# A nanobody against a Phormidesmis toxin

A lone tryptophan sat in the binding site of this Phormidesmis toxin, on a mostly helical surface bordered by a short stretch of strand. Nothing was tested at the bench: all structures and all effects on binding came from a model.

Target sequence: MVSRCLLLKLSLTQQARSDLADIQAFTIERFGLEQWPIYQKRINDALLRLRSSPMIGKQVEGLPATYRRYHLGRPKGAHLVYYKTDASELLILRVVHDSRDQSGITW

Starting nanobody (VHH): QVQLQESGGGLVQAGGSLRLSCAVSGSISNFDIMGWYRQAPGKQREFVASIFGERITNYRDSVKGRFTISRDNAKNTVYLQMNSLKPEDTAVYYCNAQIYDSDGLLYPRKYWGQGTQVTVSS

The predicted pose of the binder on its target:
Amino acid sequence: MVSRCLLLKLSLTQQARSDLADIQAFTIERFGLEQWPIYQKRINDALLRLRSSPMIGKQVEGLPATYRRYHLGRPKGAHLVYYKTDASELLILRVVHDSRDQSGITW
Amino acid sequence: QVQLQESGGGLVQAGGSLRLSCAVSGSISNFDIMGWYRQAPGKQREFVASIFGERITNYRDSVKGRFTISRDNAKNTVYLQMNSLKPEDTAVYYCNAQIYDSDGLLYPRKYWGQGTQVTVSS
């Protein structure tokens, strides 16, 4: 028996990569250069958890059931990770600050 | 091997302008993020500006409206146009480039230049 869920391919959309560049710039500007690697590790660890257990996020109201979101880092973190999965891939769609109006997020 | 070479620094009076350039040479040409950082004596290195791709820019609040980052991917070069310079802008300016591996992980490889001095006199 092969645990195919442990081998999901982790991918990021261009928008998610841009979101992360924005978070990097904000983190370094507000908290200093040394703080970005720390927060970056929290992001990476969360994405690996989502790859292993993609159902731990919440379904996003108004979107197909495959679209989910997950609070980053702590139970109430500063950012939301929007993602979806299929049989072979975990796709990270957006990483946005939790104070942002989610109704305006584009995919 | 990758090398980042800054140029364009120098001495300028307050209110003046400078344009920094950072040319990237070596085996990598398609960096995801390029940017500028600066360090004044006795202070920590701080973020100045970054550009993702060719269009998505971020700026430190204190330089917004005065500094403009731009990028020429054909020349593998990033620029920082610095207008309305203030003595507080005096620092060594460092070019930074980052590229994500094709496997999709969040740990980009990072490269730094050697720095170019900018001195703004009152």
């Amino acid at each position: 028996m092969v645990s195919r869920c442990l081998l999901l391919k982790l991918s990021l959309t261009q928008q998610a990569r841009s979101d992360l560049a924005d978070i990097q710039a904000f983190t370094i500007e507000r908290f200093g250069l040394e703080q970005w690697p720390i927060y970056q590790k929290r992001i990476n660890d969360a994405l690996l958890r989502l790859r292993s257990s993609p159902m731990i996020g919440k379904q996003v109201e108004g979107l197909p059931a495959t679209y989910r979101r997950y609070h980053l880092g702590r139970p109430k973190g500063a950012h939301l990770v929007y993602y979806k999965t299929d049989a072979s891939e975990l796709l990270i769609l957006r990483v946005v600050h939790d104070s942002r109006d989610q109704s305006g997020i584009t995919w | 091997q990758v090398q980042l070479q800054e140029s364009g620094g120098g001495l300028v009076q307050a209110g003046g302008s400078l344009r920094l350039s950072c040319a990237v040479s070596g085996s990598i040409s398609n960096f995801d993020i390029m940017g500028w950082y600066r360090q004044a004596p006795g202070k920590q290195r701080e973020f100045v500006a970054s550009i993702f791709g060719e269009r998505i820019t971020n700026y430190r609040d204190s330089v917004k409206g005065r500094f403009t980052i731009s990028r020429d991917n054909a020349k593998n070069t990033v620029y920082l146009q610095m207008n309305s310079l203030k003595p507080e802008d005096t620092a060594v300016y460092y070019c930074n480039a980052q590229i994500y591996d094709s496997d999709g992980l969040l740990y980009p490889r990072k490269y730094w230049g050697q720095g170019t001095q900018v001195t703004v006199s009152s």

Numbering ran sequentially along each chain, without an antibody scheme. At the start, the binder's CDR1 and CDR2 lay against the target helix around Ala21, its framework covered target Ile28 and Leu33, and its CDR3 reached target Gln24, Gln40, Asn44 and Leu47. A script made each design from the best one so far, called the current lead.

## CDR1, CDR2 and the CDR3 leucines

Design 1 carried F52I in CDR2, and predicted affinity was lower. Binder Phe52 had rested against target Gln14, Arg17, Ser18 and Ala21. The variant could not be placed reliably, but a branched isoleucine probably covered this length of helix less well than a flat ring.

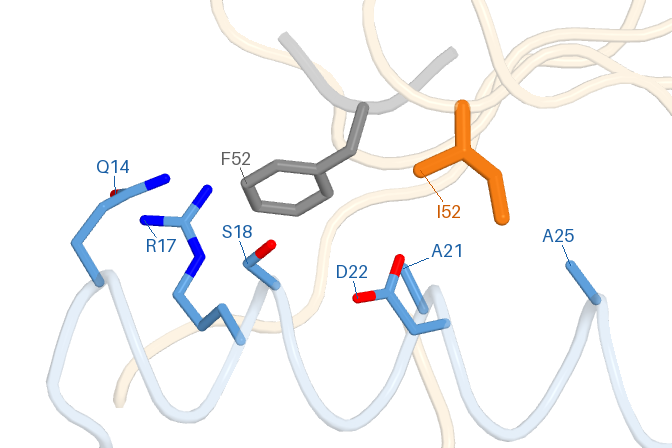
F52I beside target Gln14, Arg17, Ser18 and Ala21, with the old side chain in gray, the new one in orange and target residues in blue. The close-ups each come from a single predicted structure, whose polar contacts are dashed; the text goes by what most predictions agree on, which may be fewer bonds.

With I56L+L106F in design 2, the modelled interface deteriorated sharply. Ile56 in CDR2 had grazed target Ser18 and Asp22. Leu106 in CDR3 had made a backbone hydrogen bond with target Gln40 and leaned on target Asn44 and Leu47. No dependable pose emerged, and neither substitution could be blamed alone.

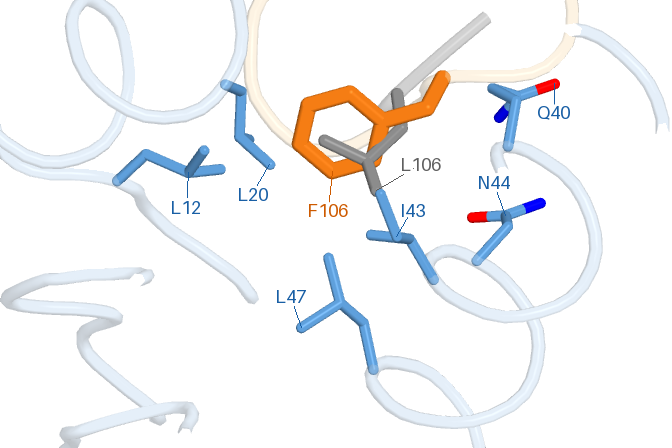
L106F among target Leu20, Gln40, Asn44 and Leu47.

Design 3, I33V in CDR1, lowered predicted affinity. Binder Ile33 had sat against target Ala21. Valine is one carbon smaller and may have fallen short of the alanine's methyl group, although the variant's placement was too uncertain to confirm this.

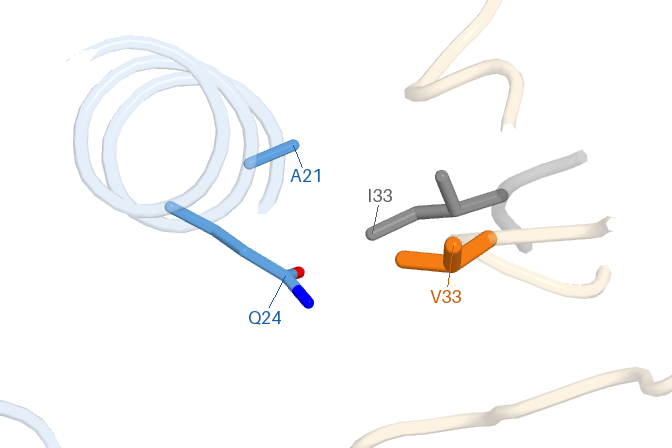
I33V near target Ala21 and Gln24.

Design 4 combined I33V+L105I, and the modelled interface deteriorated. Leu105 in CDR3 had only brushed target Leu10, and the new contacts were unresolved. Since I33V had already been unfavorable by itself, the result said little about isoleucine at binder position 105.

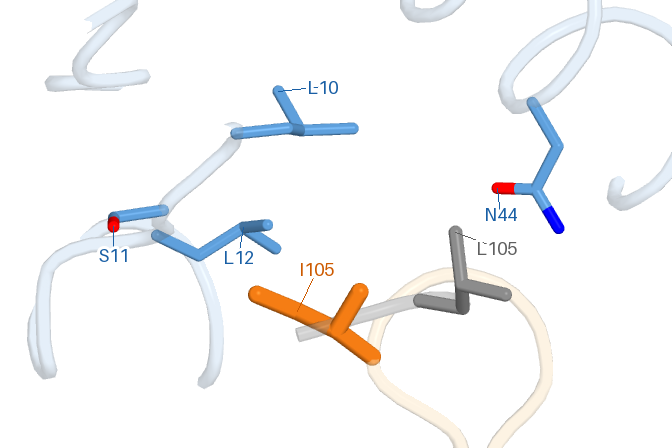
L105I near target Leu10, Ser11, Leu12 and Asn44.

For F52L+L106Y, design 5, predicted affinity was lower. The pair removed the binder's ring over target Arg17 and Ala21 and put a bulkier side chain where leucine had met target Asn44 and Leu47. Either could have hurt, and the model offered no trustworthy pose.

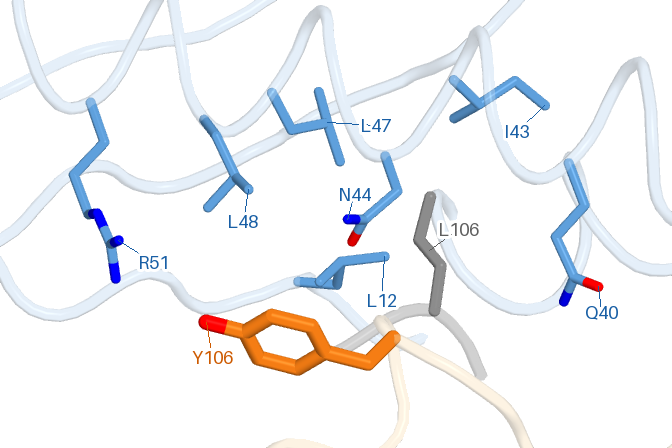
L106Y, with the variant laid onto the earlier design's pose, near target Gln40, Asn44, Leu47 and Arg51.

## The CDR3 tyrosines and the edge of CDR2

Y107S, in design 6, made the modelled interface deteriorate. Binder Tyr107 had lain across target Gln40 and Asn44. Serine presumably offered too little surface to replace it, though the variant's position remained uncertain.

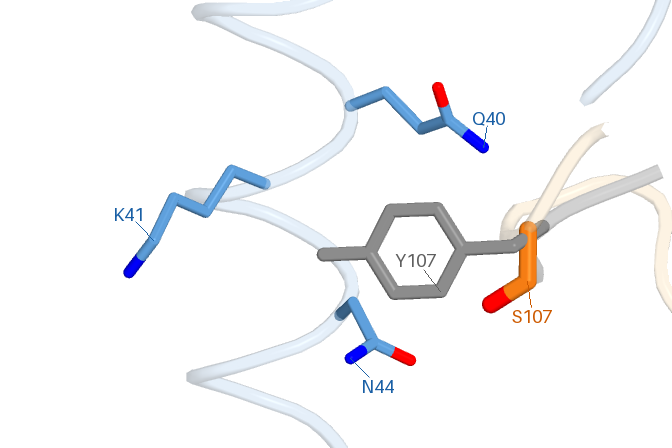
Y107S beside target Gln40, Lys41 and Asn44.

Design 7 introduced Y100E, and predicted affinity was much lower. Binder Tyr100 had made glancing contact with target Arg17. A glutamate could in principle pair with that arginine, but no reliable complex was found. The ring's bulk may have mattered more than an opposite charge.

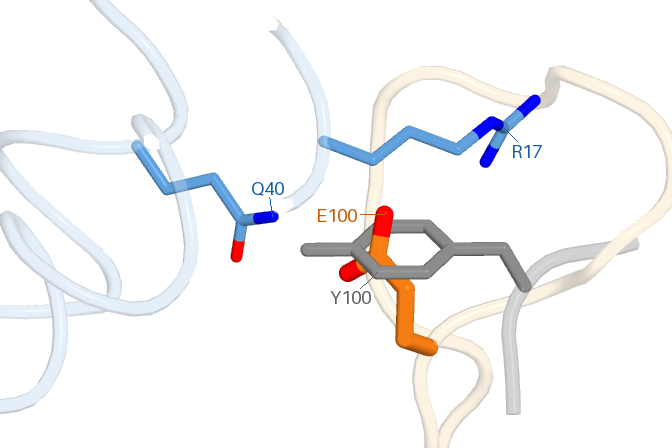
Y100E near target Arg17 and Gln40.

In design 8, I56R+Y107L, the modelled interface improved greatly. Where binder Ile56 had hardly reached target Asp22, Arg56 formed a salt bridge with it, and binder Asn58 stopped packing against that aspartate. Binder Leu107 kept the tyrosine's contact with target Asn44 but not its packing on Gln40. A long, positive side chain meeting a carboxylate was a plausible source of the gain, but neither substitution was tried alone. Both were carried forward in the new current lead.

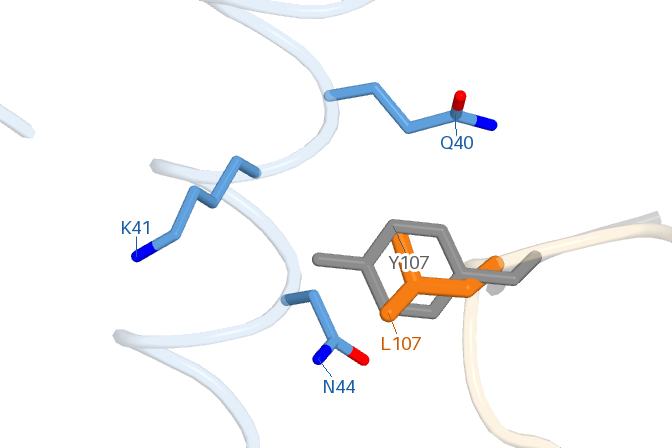
Y107L beside target Gln40, Lys41 and Asn44.

Design 9 added Y100F, and predicted affinity was higher. Without its hydroxyl, the binder's ring settled against target Arg17, whose long side chain offers a surface for aromatic packing. Elsewhere in CDR3, Leu105 gained contact with target Asn44 and Leu47, and Arg109 hydrogen-bonded to target Gln24. In exchange, binder Phe52 left target Gln14, and binder Leu106 left target Leu20 and Asn44. The loop appeared to have reseated, and this design became the current lead.

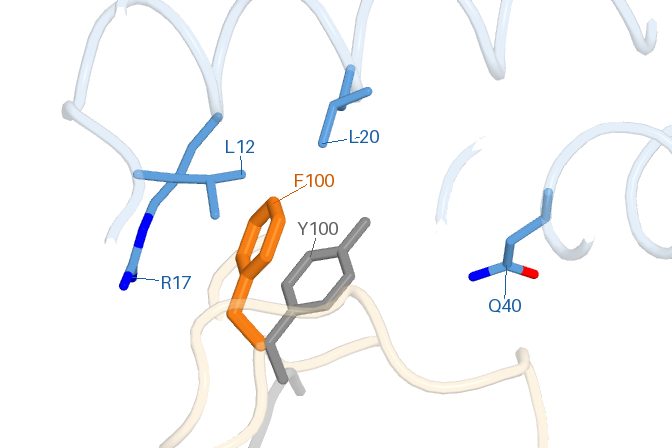
Y100F among target Leu12, Arg17, Leu20 and Gln40.

## CDR2 and CDR3 along the helices

N58R was the substitution in design 10, and the modelled interface deteriorated markedly. Asn58 in CDR2 had hydrogen-bonded to target Asp22 and touched target Ala25. Arg58 contacted both and formed a salt bridge with the aspartate, while binder Arg109 lost its bond to target Gln24. With binder Arg56 already serving that aspartate, another long cation may have crowded the spot, so a new salt bridge was no guarantee of a gain.

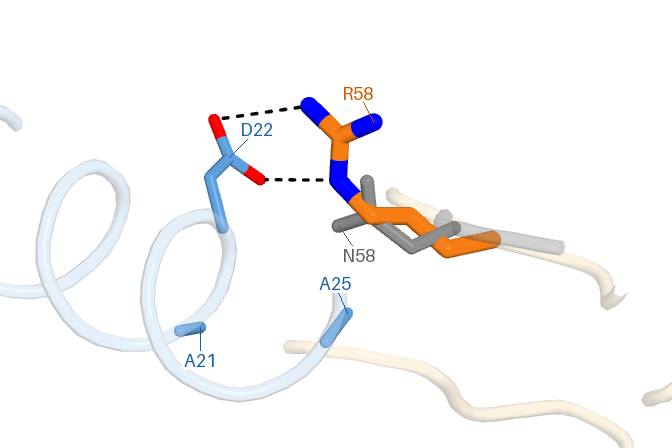
N58R beside target Ala21, Asp22 and Ala25.

Design 11, L106T, had lower predicted affinity. Binder Leu106's backbone hydrogen bond with target Gln40 gave way to a Thr106 hydrogen bond with target Asn44 and contact with Leu47. Binder Leu107 gained packing on target Gln40 and Asn44, but binder Leu105 lost its hold on target Asn44 and Leu47. The new contacts apparently did not repay those they displaced.

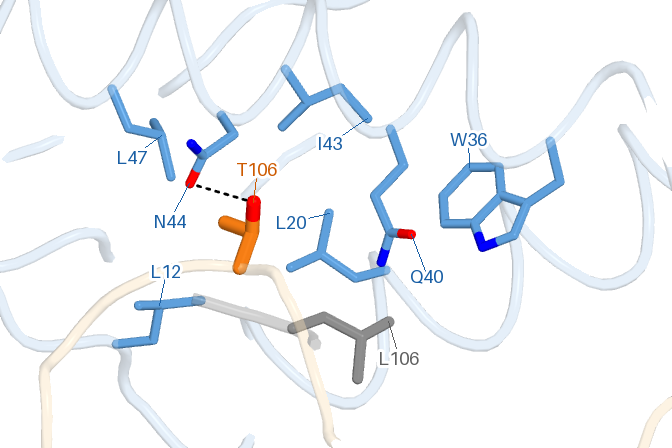
L106T among target Trp36, Gln40, Asn44 and Leu47.

After L105G in design 12, predicted affinity was far lower. Binder Leu105 had nestled against target Leu10, Asn44, Leu47 and Leu48, a largely hydrophobic patch where strand met helix. Glycine made no lasting contact, and binder Leu106 lost its backbone bond with target Gln40. Removing the side chain probably both uncovered the patch and loosened the loop.

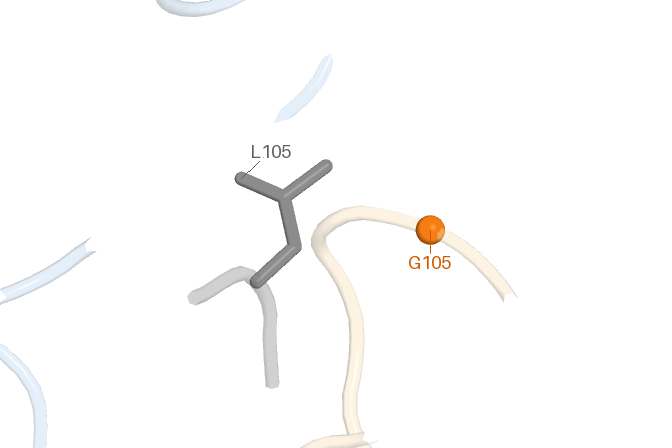
L105G, with the old binder laid onto the new pose and no target residue close enough to be drawn.

Design 13 carried Q98N in CDR3 and left the modelled interface essentially unchanged. The shorter amide still hydrogen-bonded to target Gln24. Binder Arg109 lost its bond to that glutamine, perhaps offset by new backbone bonds from binder Leu106 and Leu107 to target Asn44 and Gln40, respectively. The current lead kept Gln98.

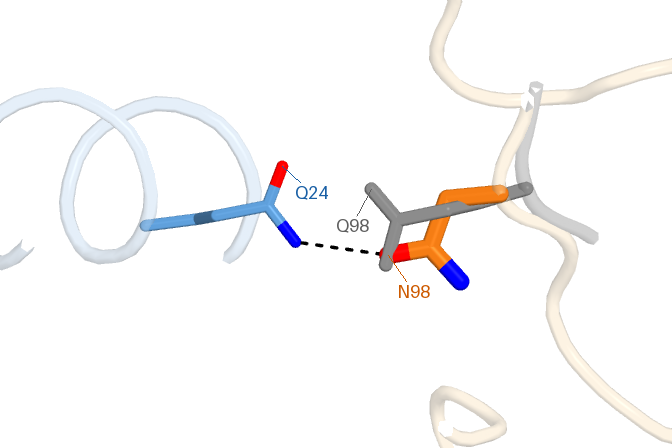
Q98N beside target Gln24.

With F100D+L105R, design 14, the modelled interface deteriorated severely. The binder gave up the ring on target Arg17 and the leucine in the patch around target Leu47, and the complex could not be modelled with confidence. Burying charges in place of nonpolar groups was likely costly, but the share of each substitution was unknown.

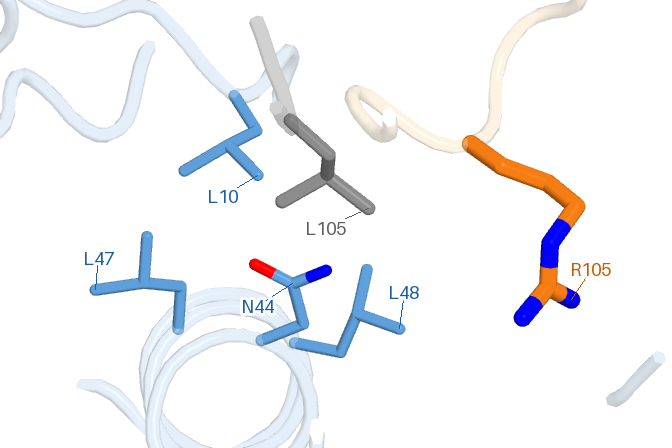
L105R, with the variant laid onto the earlier design's pose, near target Leu10, Asn44, Leu47 and Leu48.

Design 15, N58K, gave much lower predicted affinity. Binder Lys58 lay against target Asp22 and Ala25 without the asparagine's hydrogen bond, and a new bond from binder Arg56 to target Ser18 did not compensate. Together with N58R, this suggested that the position suited a short, neutral amide better than a long, positive side chain.

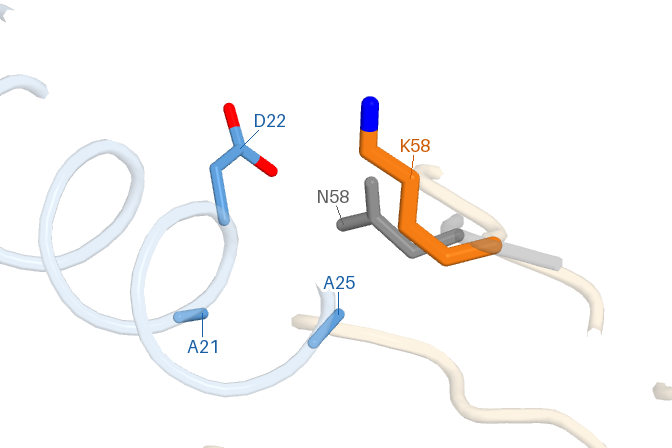
N58K beside target Ala21, Asp22 and Ala25.

## The rim of the interface

In design 16, D32N in CDR1 caused a large deterioration of the modelled interface. Both side chains merely skimmed target Arg17. The bond from binder Arg109 to target Gln24 disappeared, but it had also done so without penalty in Q98N, so the contacts did not explain the result. A lost longer-range attraction to the target arginine was one possibility.

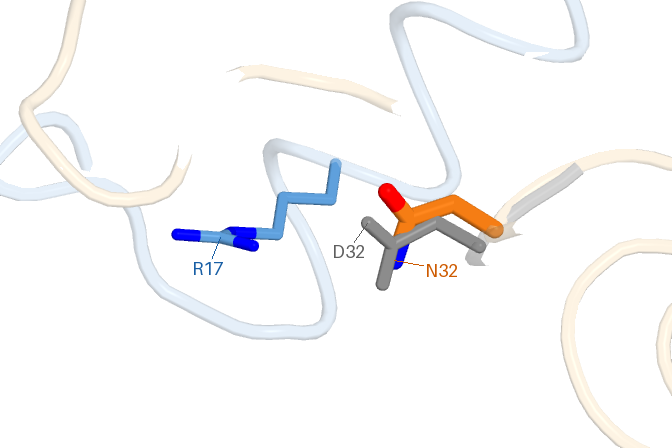
D32N near target Arg17.

Design 17 introduced L107P in CDR3, and predicted affinity was lower. Leucine and proline alike had only marginal contact with target Gln40. Although new backbone bonds formed with target Arg17 and Asn44, binder Leu105 came away from target Leu47 and binder Leu106 lost its bond with target Gln40. Proline's constrained backbone probably reshaped the loop at its neighbors' expense.

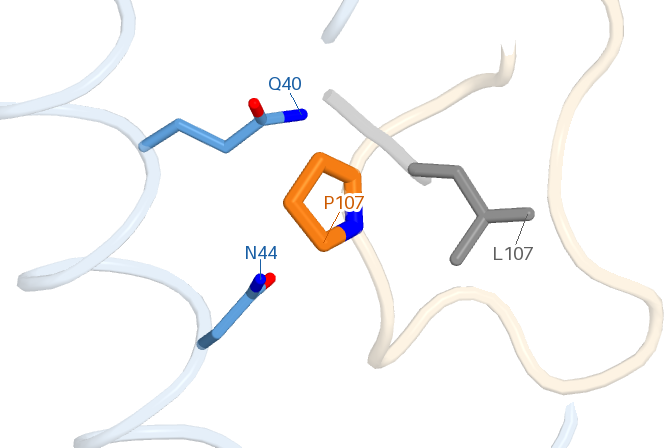
L107P beside target Gln40 and Asn44.

## The whole interface

The best design overall was design 9, which carried I56R+Y100F+Y107L. Its predicted affinity was much higher than that of the starting nanobody, and its interface was modelled with confidence.

Final sequence: QVQLQESGGGLVQAGGSLRLSCAVSGSISNFDIMGWYRQAPGKQREFVASIFGERRTNYRDSVKGRFTISRDNAKNTVYLQMNSLKPEDTAVYYCNAQIFDSDGLLLPRKYWGQGTQVTVSS

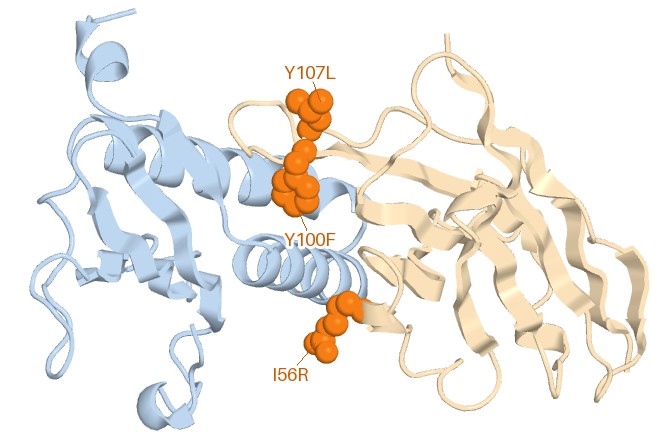
The whole final complex, with the target in pale blue, the binder in pale orange and the side chains of I56R+Y100F+Y107L as orange spheres.

Along the target helix from Arg17 to Ala25, the predictions favored aromatic rings at binder positions 52 and 100, with phenylalanine ahead of tyrosine at 100, and isoleucine at 33. Target Asp22 was best served by binder Arg56, seen only together with Leu107, alongside a neutral Asn58. Target Gln24 accepted either amide at binder position 98.

In CDR3, the predictions also favored Leu105 in the target's leucine patch and Leu106 with its backbone bonded to target Gln40. Framework Tyr37, Arg45, Phe47 and Trp112 covered the area around target Ile28 and Leu33, though they were never varied.

The changes to avoid in the binder, by these predictions, were long cations at 58, acidic residues at 100, glycine at 105, threonine at 106, serine or proline at 107, and asparagine in place of Asp32. Aromatic rings at 106 and arginine at 105 remained suspect, having appeared only in unfavorable pairs.